The starting design is a 67-residue minibinder modelled against an RNase H type-1 domain-containing protein from lamiid plants. All structures and binding effects here are computed, not measured.

Target sequence: MYVPQKAVKGQVLADFLADHPMSAEWELSNDLPDEDVLVIEITPPWKMYFDGTSHKEGAGAGVVFITSEGEVLPYSFTLTQNCSNNVAEYQALIFGLEMVVDVKQRHLKVYGDSQLVINQLLGLYEVKKPELLSYHNCAKRLMGWLGDVELEHLPRKDNKQADALAKLASTLSMTDKEAHIPI

Starting design: QSPRERMLHPGRSQIRHYQAAYRLLLREEAELEAAGDDDAEEELELVREQLRILAQVFARLGIPPPQ

Backbone model:
């Protein structure tokens, strides 16, 4: 069983995941009878849109899933502010992939507006910066675990929901600090 | 509860985080509308999209949007 290595900045994401403990029922849940009944499910792939942003006041990630049934599942994650935009993009992608691995959805179409990240994962661009290599390797392992991941670059105008969620998360980190939000 | 169901139903702390964010965004919307200048228009568009997304989450969960 593969569990992705979390970056130092992953504590914010861990707080989100703590509310939904993806419990270690890994030995038992793989044999649950609900999935025994179906022989071959010819279902549409899930779609996943991701965006990460970082600026001096904060960093955030946005992920939107569209399930096989057409359900739209938006997620917004706060990241620590001392990462580059490319690291934030990779973190958004990895968080989305981890969620999909957890639900055992094998067929996924992934959309992002970062040409660098998408083309590095497609093997068209070399990963030169050491800070990106561990994130790149983590994303590749998760994609290998899923087995059927298609990647596609989108213009930013076509990624508006993920962009808005990433910006929301980065803004809330700064605002919580100043406004003394009572959560 | 299956992992898929956990994705559809975020925990209480995440919901409270979204509710707090929604209240803050309502204040930002009101301030941007009161400012009314052309420079605020792009920010207002972003804030309204963020409110729309959060409202969709609350509707799916059967929770009224906070005021």
């Amino acid at each position: 069983m593969y569990v992705p290595q979390k970056a130092v900045k992953g504590q914010v994401l861990a707080d989100f995941l703590a509310d939904h403990p993806m419990s270690a029922e890994w030995e038992l849940s793989n044999d649950l009878p609900d999935e025994d009944v179906l022989v071959i499910e010819i279902t549409p792939p899930w779609k996943m849109y991701f965006d990460g942003t970082s600026h001096k006041e904060g960093a955030g990630a946005g992920v939107v899933f569209i399930t096989s049934e057409g359900e739209v599942l938006p997620y917004s994650f706060t990241l620590t502010q001392n990462c580059s935009n490319n690291v934030a993009e990779y973190q958004a992608l990895i968080f989305g992939l981890e969620m999909v691995v957890d639900v055992k959805q094998r067929h996924l179409k992934v959309y992002g507006d970062s040409q660098l990240v998408i083309n590095q994962l497609l093997g068209l661009y070399e990963v030169k910066k050491p800070e990106l290599l561990s994130y790149h390797n983590c994303a590749k392992r998760l994609m290998g675990w899923l087995g059927d991941v298609e990647l596609e670059h989108l213009p930013r105008k076509d990624n508006k929901q993920a962009d808005a969620l990433a910006k929301l998360a980065s803004t809330l980190s700064m605002t919580d600090k100043e406004a003394h939000i009572p959560i | 509860q299956s992992p898929r169901e956990r994705m559809l139903h975020p925990g209480r702390s995440q919901i409270r985080h979204y509710q707090a964010a929604y209240r803050l965004l309502l204040r930002e919307e009101a301030e941007l509308e009161a400012a009314g200048d052309d420079d605020a228009e792009e920010e207002l568009e972003l804030v309204r999209e963020q409110l729309r997304i959060l409202a969709q989450v609350f509707a799916r969960l059967g929770i009224p949007p906070p005021q």

The binder's first helix sets P3 and M7 against a largely hydrophobic target patch that includes W46, F65, M99 and V103. Its second helix rests on target L168, L172 and T175, and its third lies across P74 and the target helix bearing A164 and L165.

What do the binder mutations R4→D and Y18→F do to binding?

Prediction: Decline, and a large one. R4 in the first helix forms salt bridges with target E69 and E71, while Y18 in the second grazes P74, Y75 and S76. The variant has no reliable pose. Aspartate may be repelled by the glutamates, though losing the tyrosine hydroxyl could also matter.

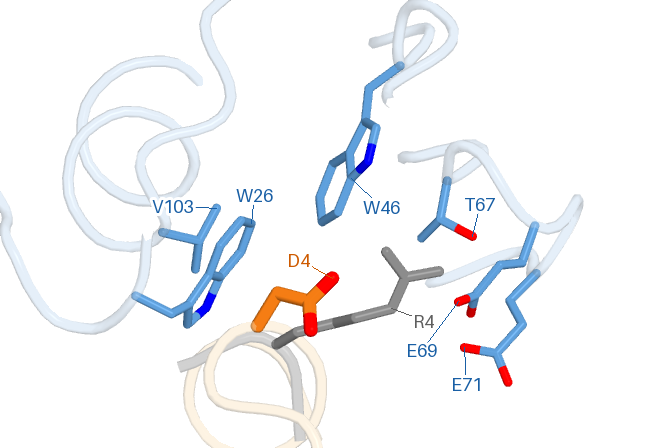
R4→D near target E69 and E71, with the old side chain gray, the new one orange and target residues blue. In every panel, a dashed line is a polar contact in that particular model; the description keeps to bonds found in a majority of the models.

How do G11→L and A21→Y alter the interaction?

Prediction: It is diminished. Loop residue G11 has no lasting target contact, and A21 in the second helix rests on target L172. The variant cannot be placed confidently. Leucine may restrict the loop, or tyrosine may crowd the interface.

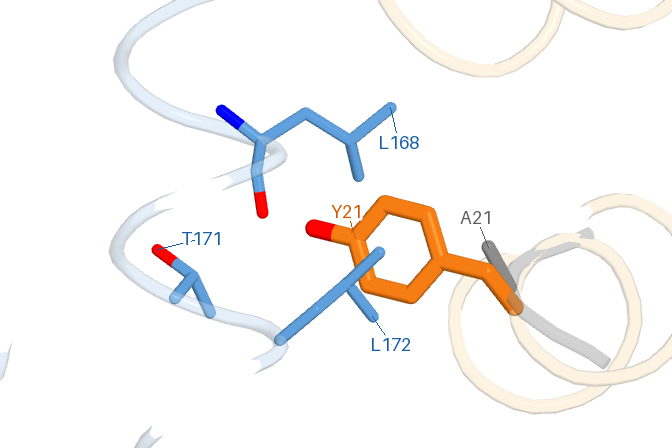
A21→Y overlaid on the earlier pose, near target L168, T171 and L172.

Do S13→T and I53→T reduce the binder's hold?

Prediction: Yes, the hold is reduced. S13 in the second helix makes no regular contact, whereas I53 in the third nestles against target P74, Q161 and L165. The new pose is uncertain, but a smaller, polar threonine plausibly suits that mostly greasy spot poorly.

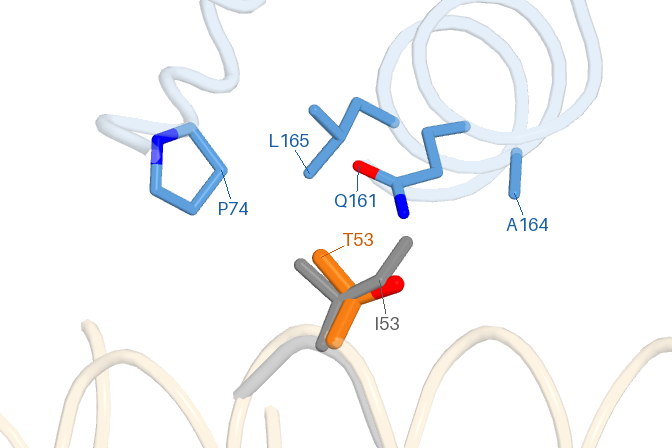
I53→T overlaid on the earlier pose, near target P74, Q161 and L165.

Would P10→T with L46→W keep, gain or lose binding?

Prediction: Likely to lose binding. P10 sits in a loop without a stable target contact, and L46 in the third helix leans on target A164 and K167. No dependable pose emerges. Tryptophan may be too bulky, or the loop may need proline's stiffness.

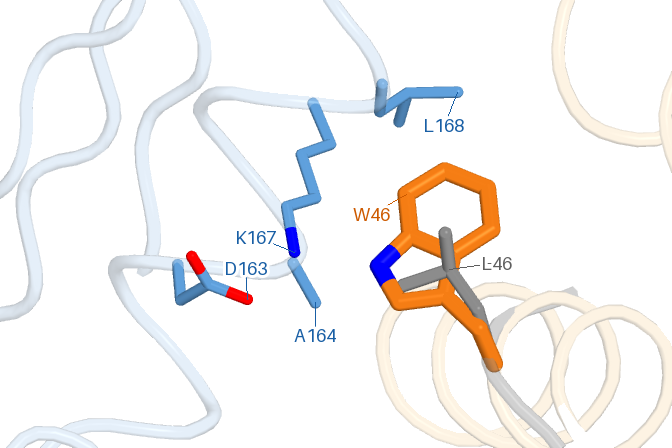
L46→W overlaid on the earlier pose, near target A164 and K167.

True or false: with L8→R and L24→R, the binder binds less tightly?

Prediction: False; it binds far more tightly. In the first helix, L8 touches target L73; R8 keeps that contact and adds a salt bridge to E71, which R4 gives up. In the second helix, L24 lies against T175, while R24 only brushes L168, T171 and L172. The pose shifts, and binder Y18 gains a hydrogen bond to the target's S76 backbone. Neither mutation can take sole credit, and both carry forward in the best design so far.

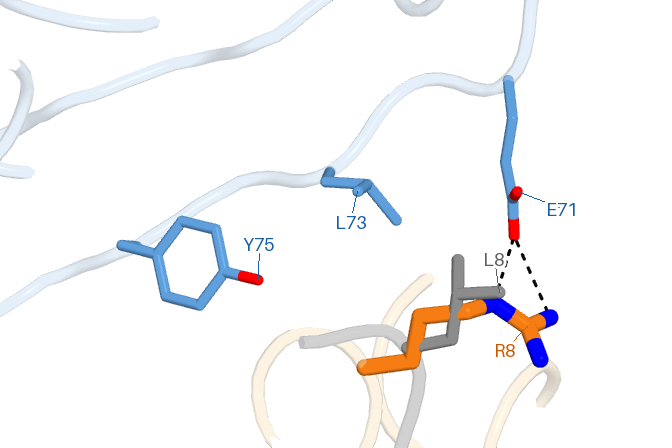
L8→R beside target E71, L73 and Y75.

Do L25→E and I53→V make the association less stable?

Prediction: Yes, much less stable. L25 in the second helix skims target L168, and I53 still meets P74, Q161 and L165. The variant lacks a trustworthy pose. A charge beside L168 may be costly, and valine, like threonine earlier, may underfill position 53.

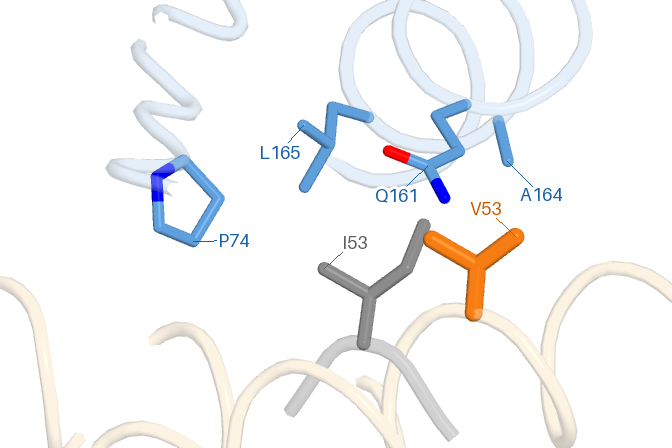
I53→V beside target P74, Q161 and L165.

What verdict describes the binding effect of P3→I and H17→Y?

Prediction: Decline. I3 touches target D102 and V103 just as proline does. In the second helix, H17 barely reaches L172 and D176, while Y17 settles against L172. However, binder R6 loses its salt bridge to D102 and binder L54 loses contact with L168, which may outweigh that gain.

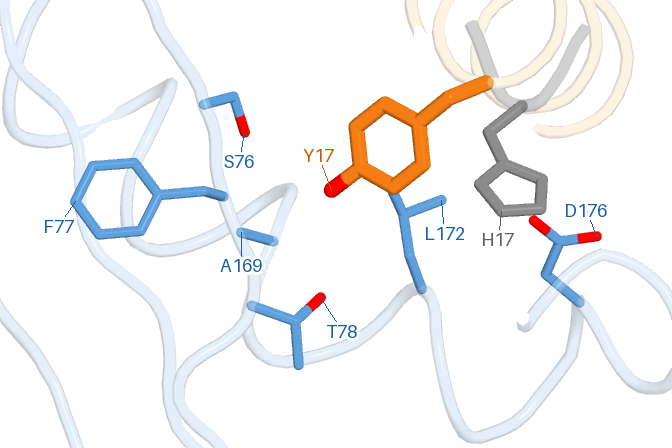
H17→Y near target S76, L172 and D176.

How does R24→D change the interaction?

Prediction: It is weakened. Arginine's light contacts with target L168, T171 and L172 disappear, and aspartate makes no lasting ones. It is probably too short, and its charge may be unwelcome near the target's D176 and E178.

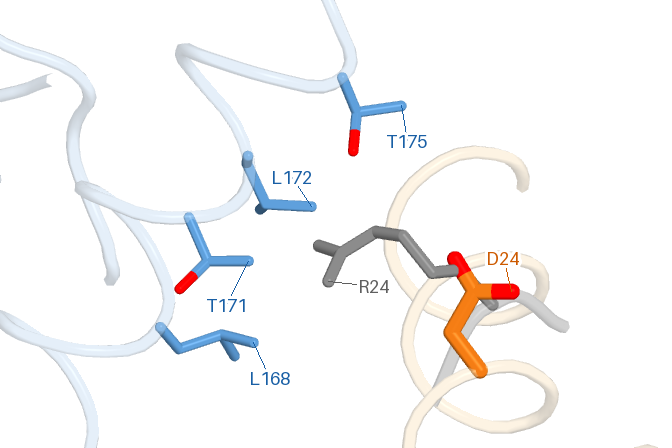
R24→D near target L168, T171 and L172.

Do A21→V and Q50→W loosen the hold?

Prediction: Yes, greatly. A21 lightly touches target L168 and L172. Q50 in the third helix hydrogen-bonds to the A164 backbone and lies against A164 and L168. The variant's placement is unclear, but both replacements add bulk where room may be scarce.

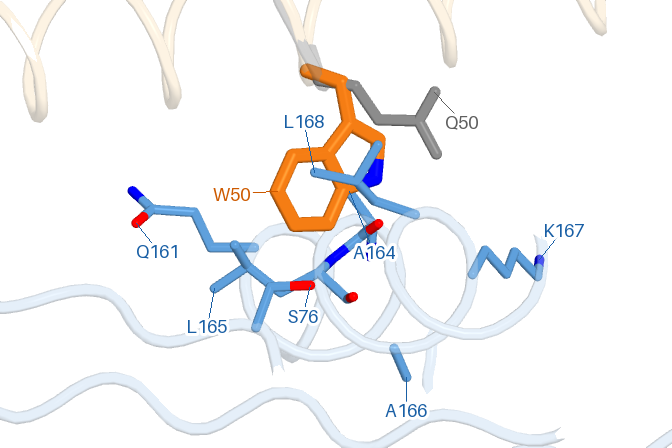
Q50→W overlaid on the earlier pose, near target A164 and L168.

Is binding kept, gained or lost with Y18→W and E49→D?

Prediction: Likely lost, by a wide margin. Y18 hydrogen-bonds to the target's S76 backbone, and E49 in the third helix rests on A164. No convincing pose results. Tryptophan cannot reproduce the tyrosine hydroxyl and aspartate shortens the reach, so either could be responsible.

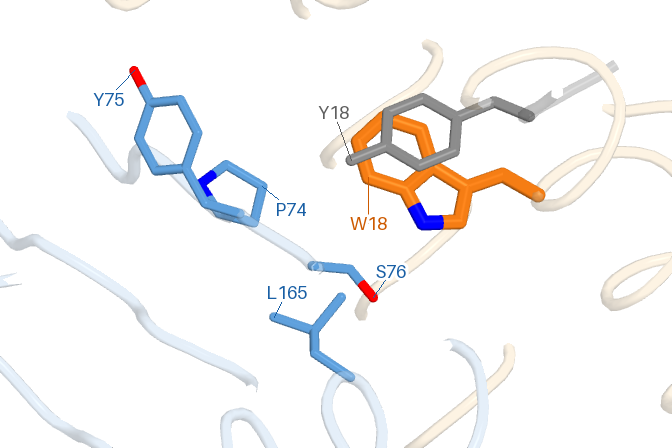
Y18→W beside target P74, Y75 and S76.

True or false: R4→Y binds less tightly than the best design so far?

Prediction: False; it binds more tightly. R4 touches target W46 and pairs with E69. Tyrosine keeps the W46 contact and trades that salt bridge for a hydrogen bond to E71. An aromatic ring with a polar tip seems to suit this boundary between hydrophobic and acidic surface. Y4 carries forward.

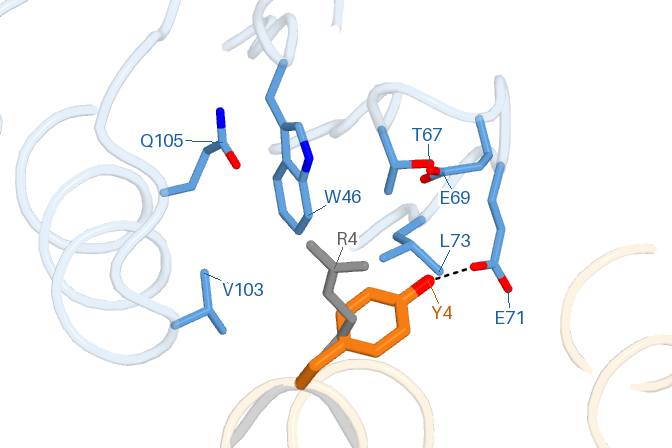
R4→Y beside target W46, E69 and E71.

Does P3→M destabilize the association?

Prediction: Yes, it becomes less stable. Methionine meets the same target residues, D102 and V103. Binder Y4 gains contact with V103, but R6 loses its D102 salt bridge and M7 loses contact with L73. Since isoleucine also accompanies the loss of that bridge, proline may help position the start of the helix.

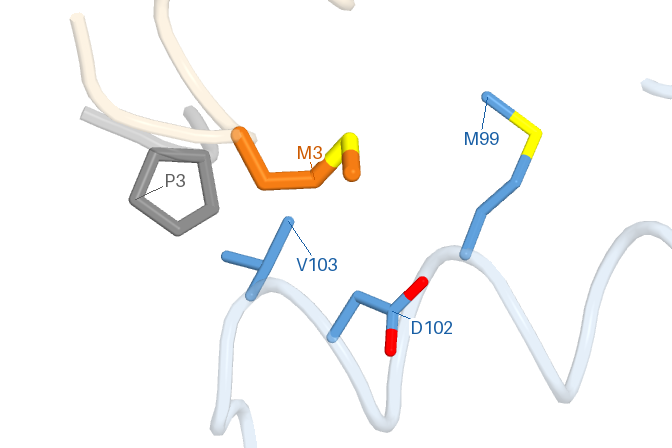
P3→M beside target M99, D102 and V103.

How does binding respond to P3→A and R24→A?

Prediction: Decline, a steep one. A3 still touches target D102 and V103. R24 by now hydrogen-bonds to T171, which alanine cannot do, and binder Y18 also loses its bond to the S76 backbone. Earlier steps show both positions are sensitive, so both may contribute.

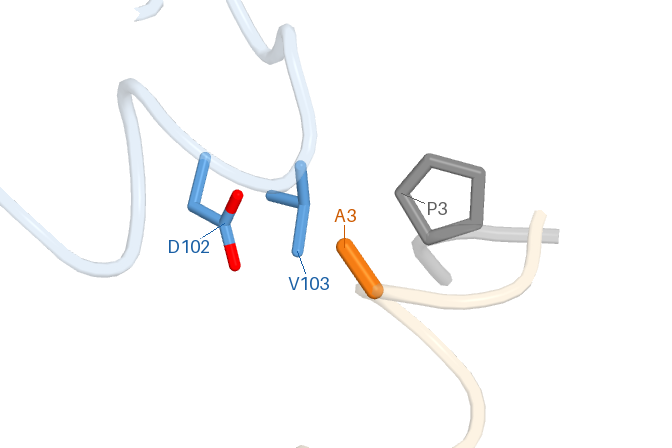
P3→A beside target D102 and V103.

What happens to the interaction with R8→M and R16→P?

Prediction: It is greatly diminished. Methionine retains R8's contact with target L73 but drops the E71 salt bridge. Position 16 has no persistent contact either way, though proline could distort the second helix. The pose shifts and Y18's bond to S76 goes. New links from binder E45 to target K160 and from binder R60 to the V72 backbone apparently fail to compensate.

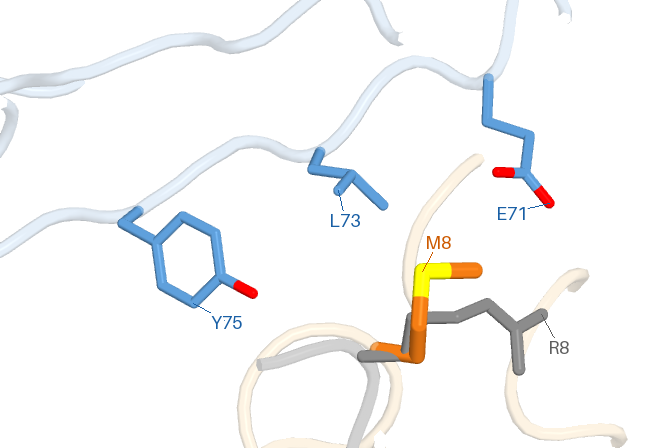
R8→M beside target E71, L73 and Y75.

Is the hold reduced by Q50→F and R60→W?

Prediction: Yes, sharply. Q50 bonds to the target's A164 backbone, and R60 in the third helix lies on L73. The pose cannot be pinned down. A ring at position 50 may again be too large, though tryptophan at 60 could share the blame.

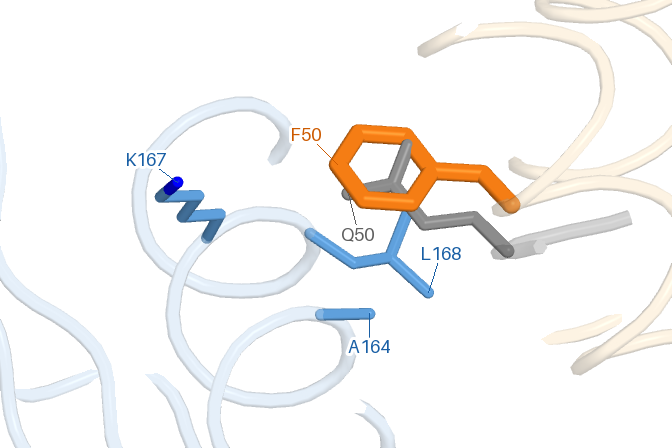
Q50→F beside target A164, K167 and L168.

Should H17→R with Q50→A keep, gain or lose binding?

Prediction: Likely to gain binding. H17 rests on target L172, whereas R17 reaches across to hydrogen-bond with S76 and T78 and touch A179. A50 gives up the A164 backbone bond and only grazes A164 and K167. Binder Y18 moves its backbone hydrogen bond from S76 to P74, and R24 settles on T171, while R6 loses its D102 bridge and R8 its L73 contact. Arginine's reach and alanine's small size may both help, but neither is tested alone. Both carry forward.

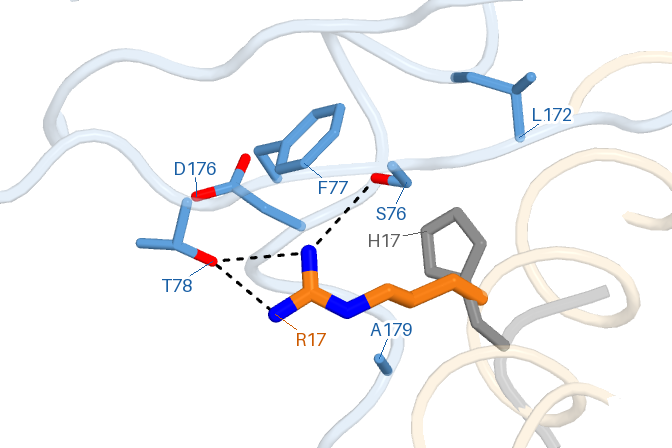
H17→R beside target S76, T78, L172 and A179.

True or false: L54→V binds less tightly than the best design so far?

Prediction: False; binding is roughly equal. Both side chains touch target L168 from the third helix, suggesting that a smaller hydrophobic residue suffices here. L54 stays.

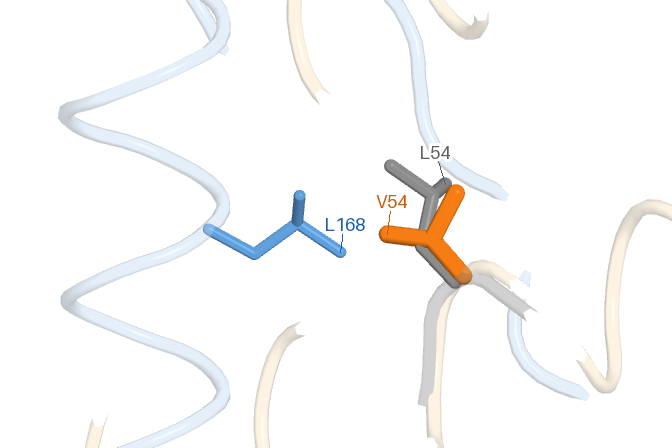
L54→V beside target L168.

The best design overall combines R4→Y, L8→R, H17→R, L24→R and Q50→A. It has a confidently modelled interface and is predicted to bind far better than the start.

Final design: QSPYERMRHPGRSQIRRYQAAYRRLLREEAELEAAGDDDAEEELELVREALRILAQVFARLGIPPPQ

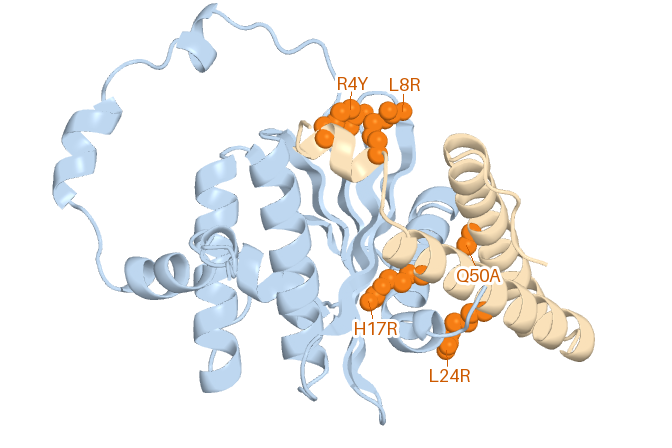
The final complex, with the target pale blue, the binder pale orange and side chains that differ from the start as orange spheres.

For this target, the predictions favor hydrophobic contacts ringed by long polar side chains. In the binder's first helix, that means proline at 3, tyrosine at 4 against target W46 and E71, methionine at 7 in the hydrophobic patch, and arginine at 8 paired with E71. In the second, R17 and Y18 hydrogen-bond to the target strand spanning P74 to T78, while R24 lies along T171, M174 and T175 and pairs with E178. In the third, L46, I53 and leucine or valine at 54 cover the target helix from D163 to L168, with a small residue at 50 and R60 reaching E71.

The predictions argue most directly against replacing P3 or putting aspartate at 24. Less certainly, because these mutations come in pairs, they disfavor an acid at 4 or 25, extra bulk at 21, 46 or 50, replacing Y18, shrinking I53, and proline inside the second helix.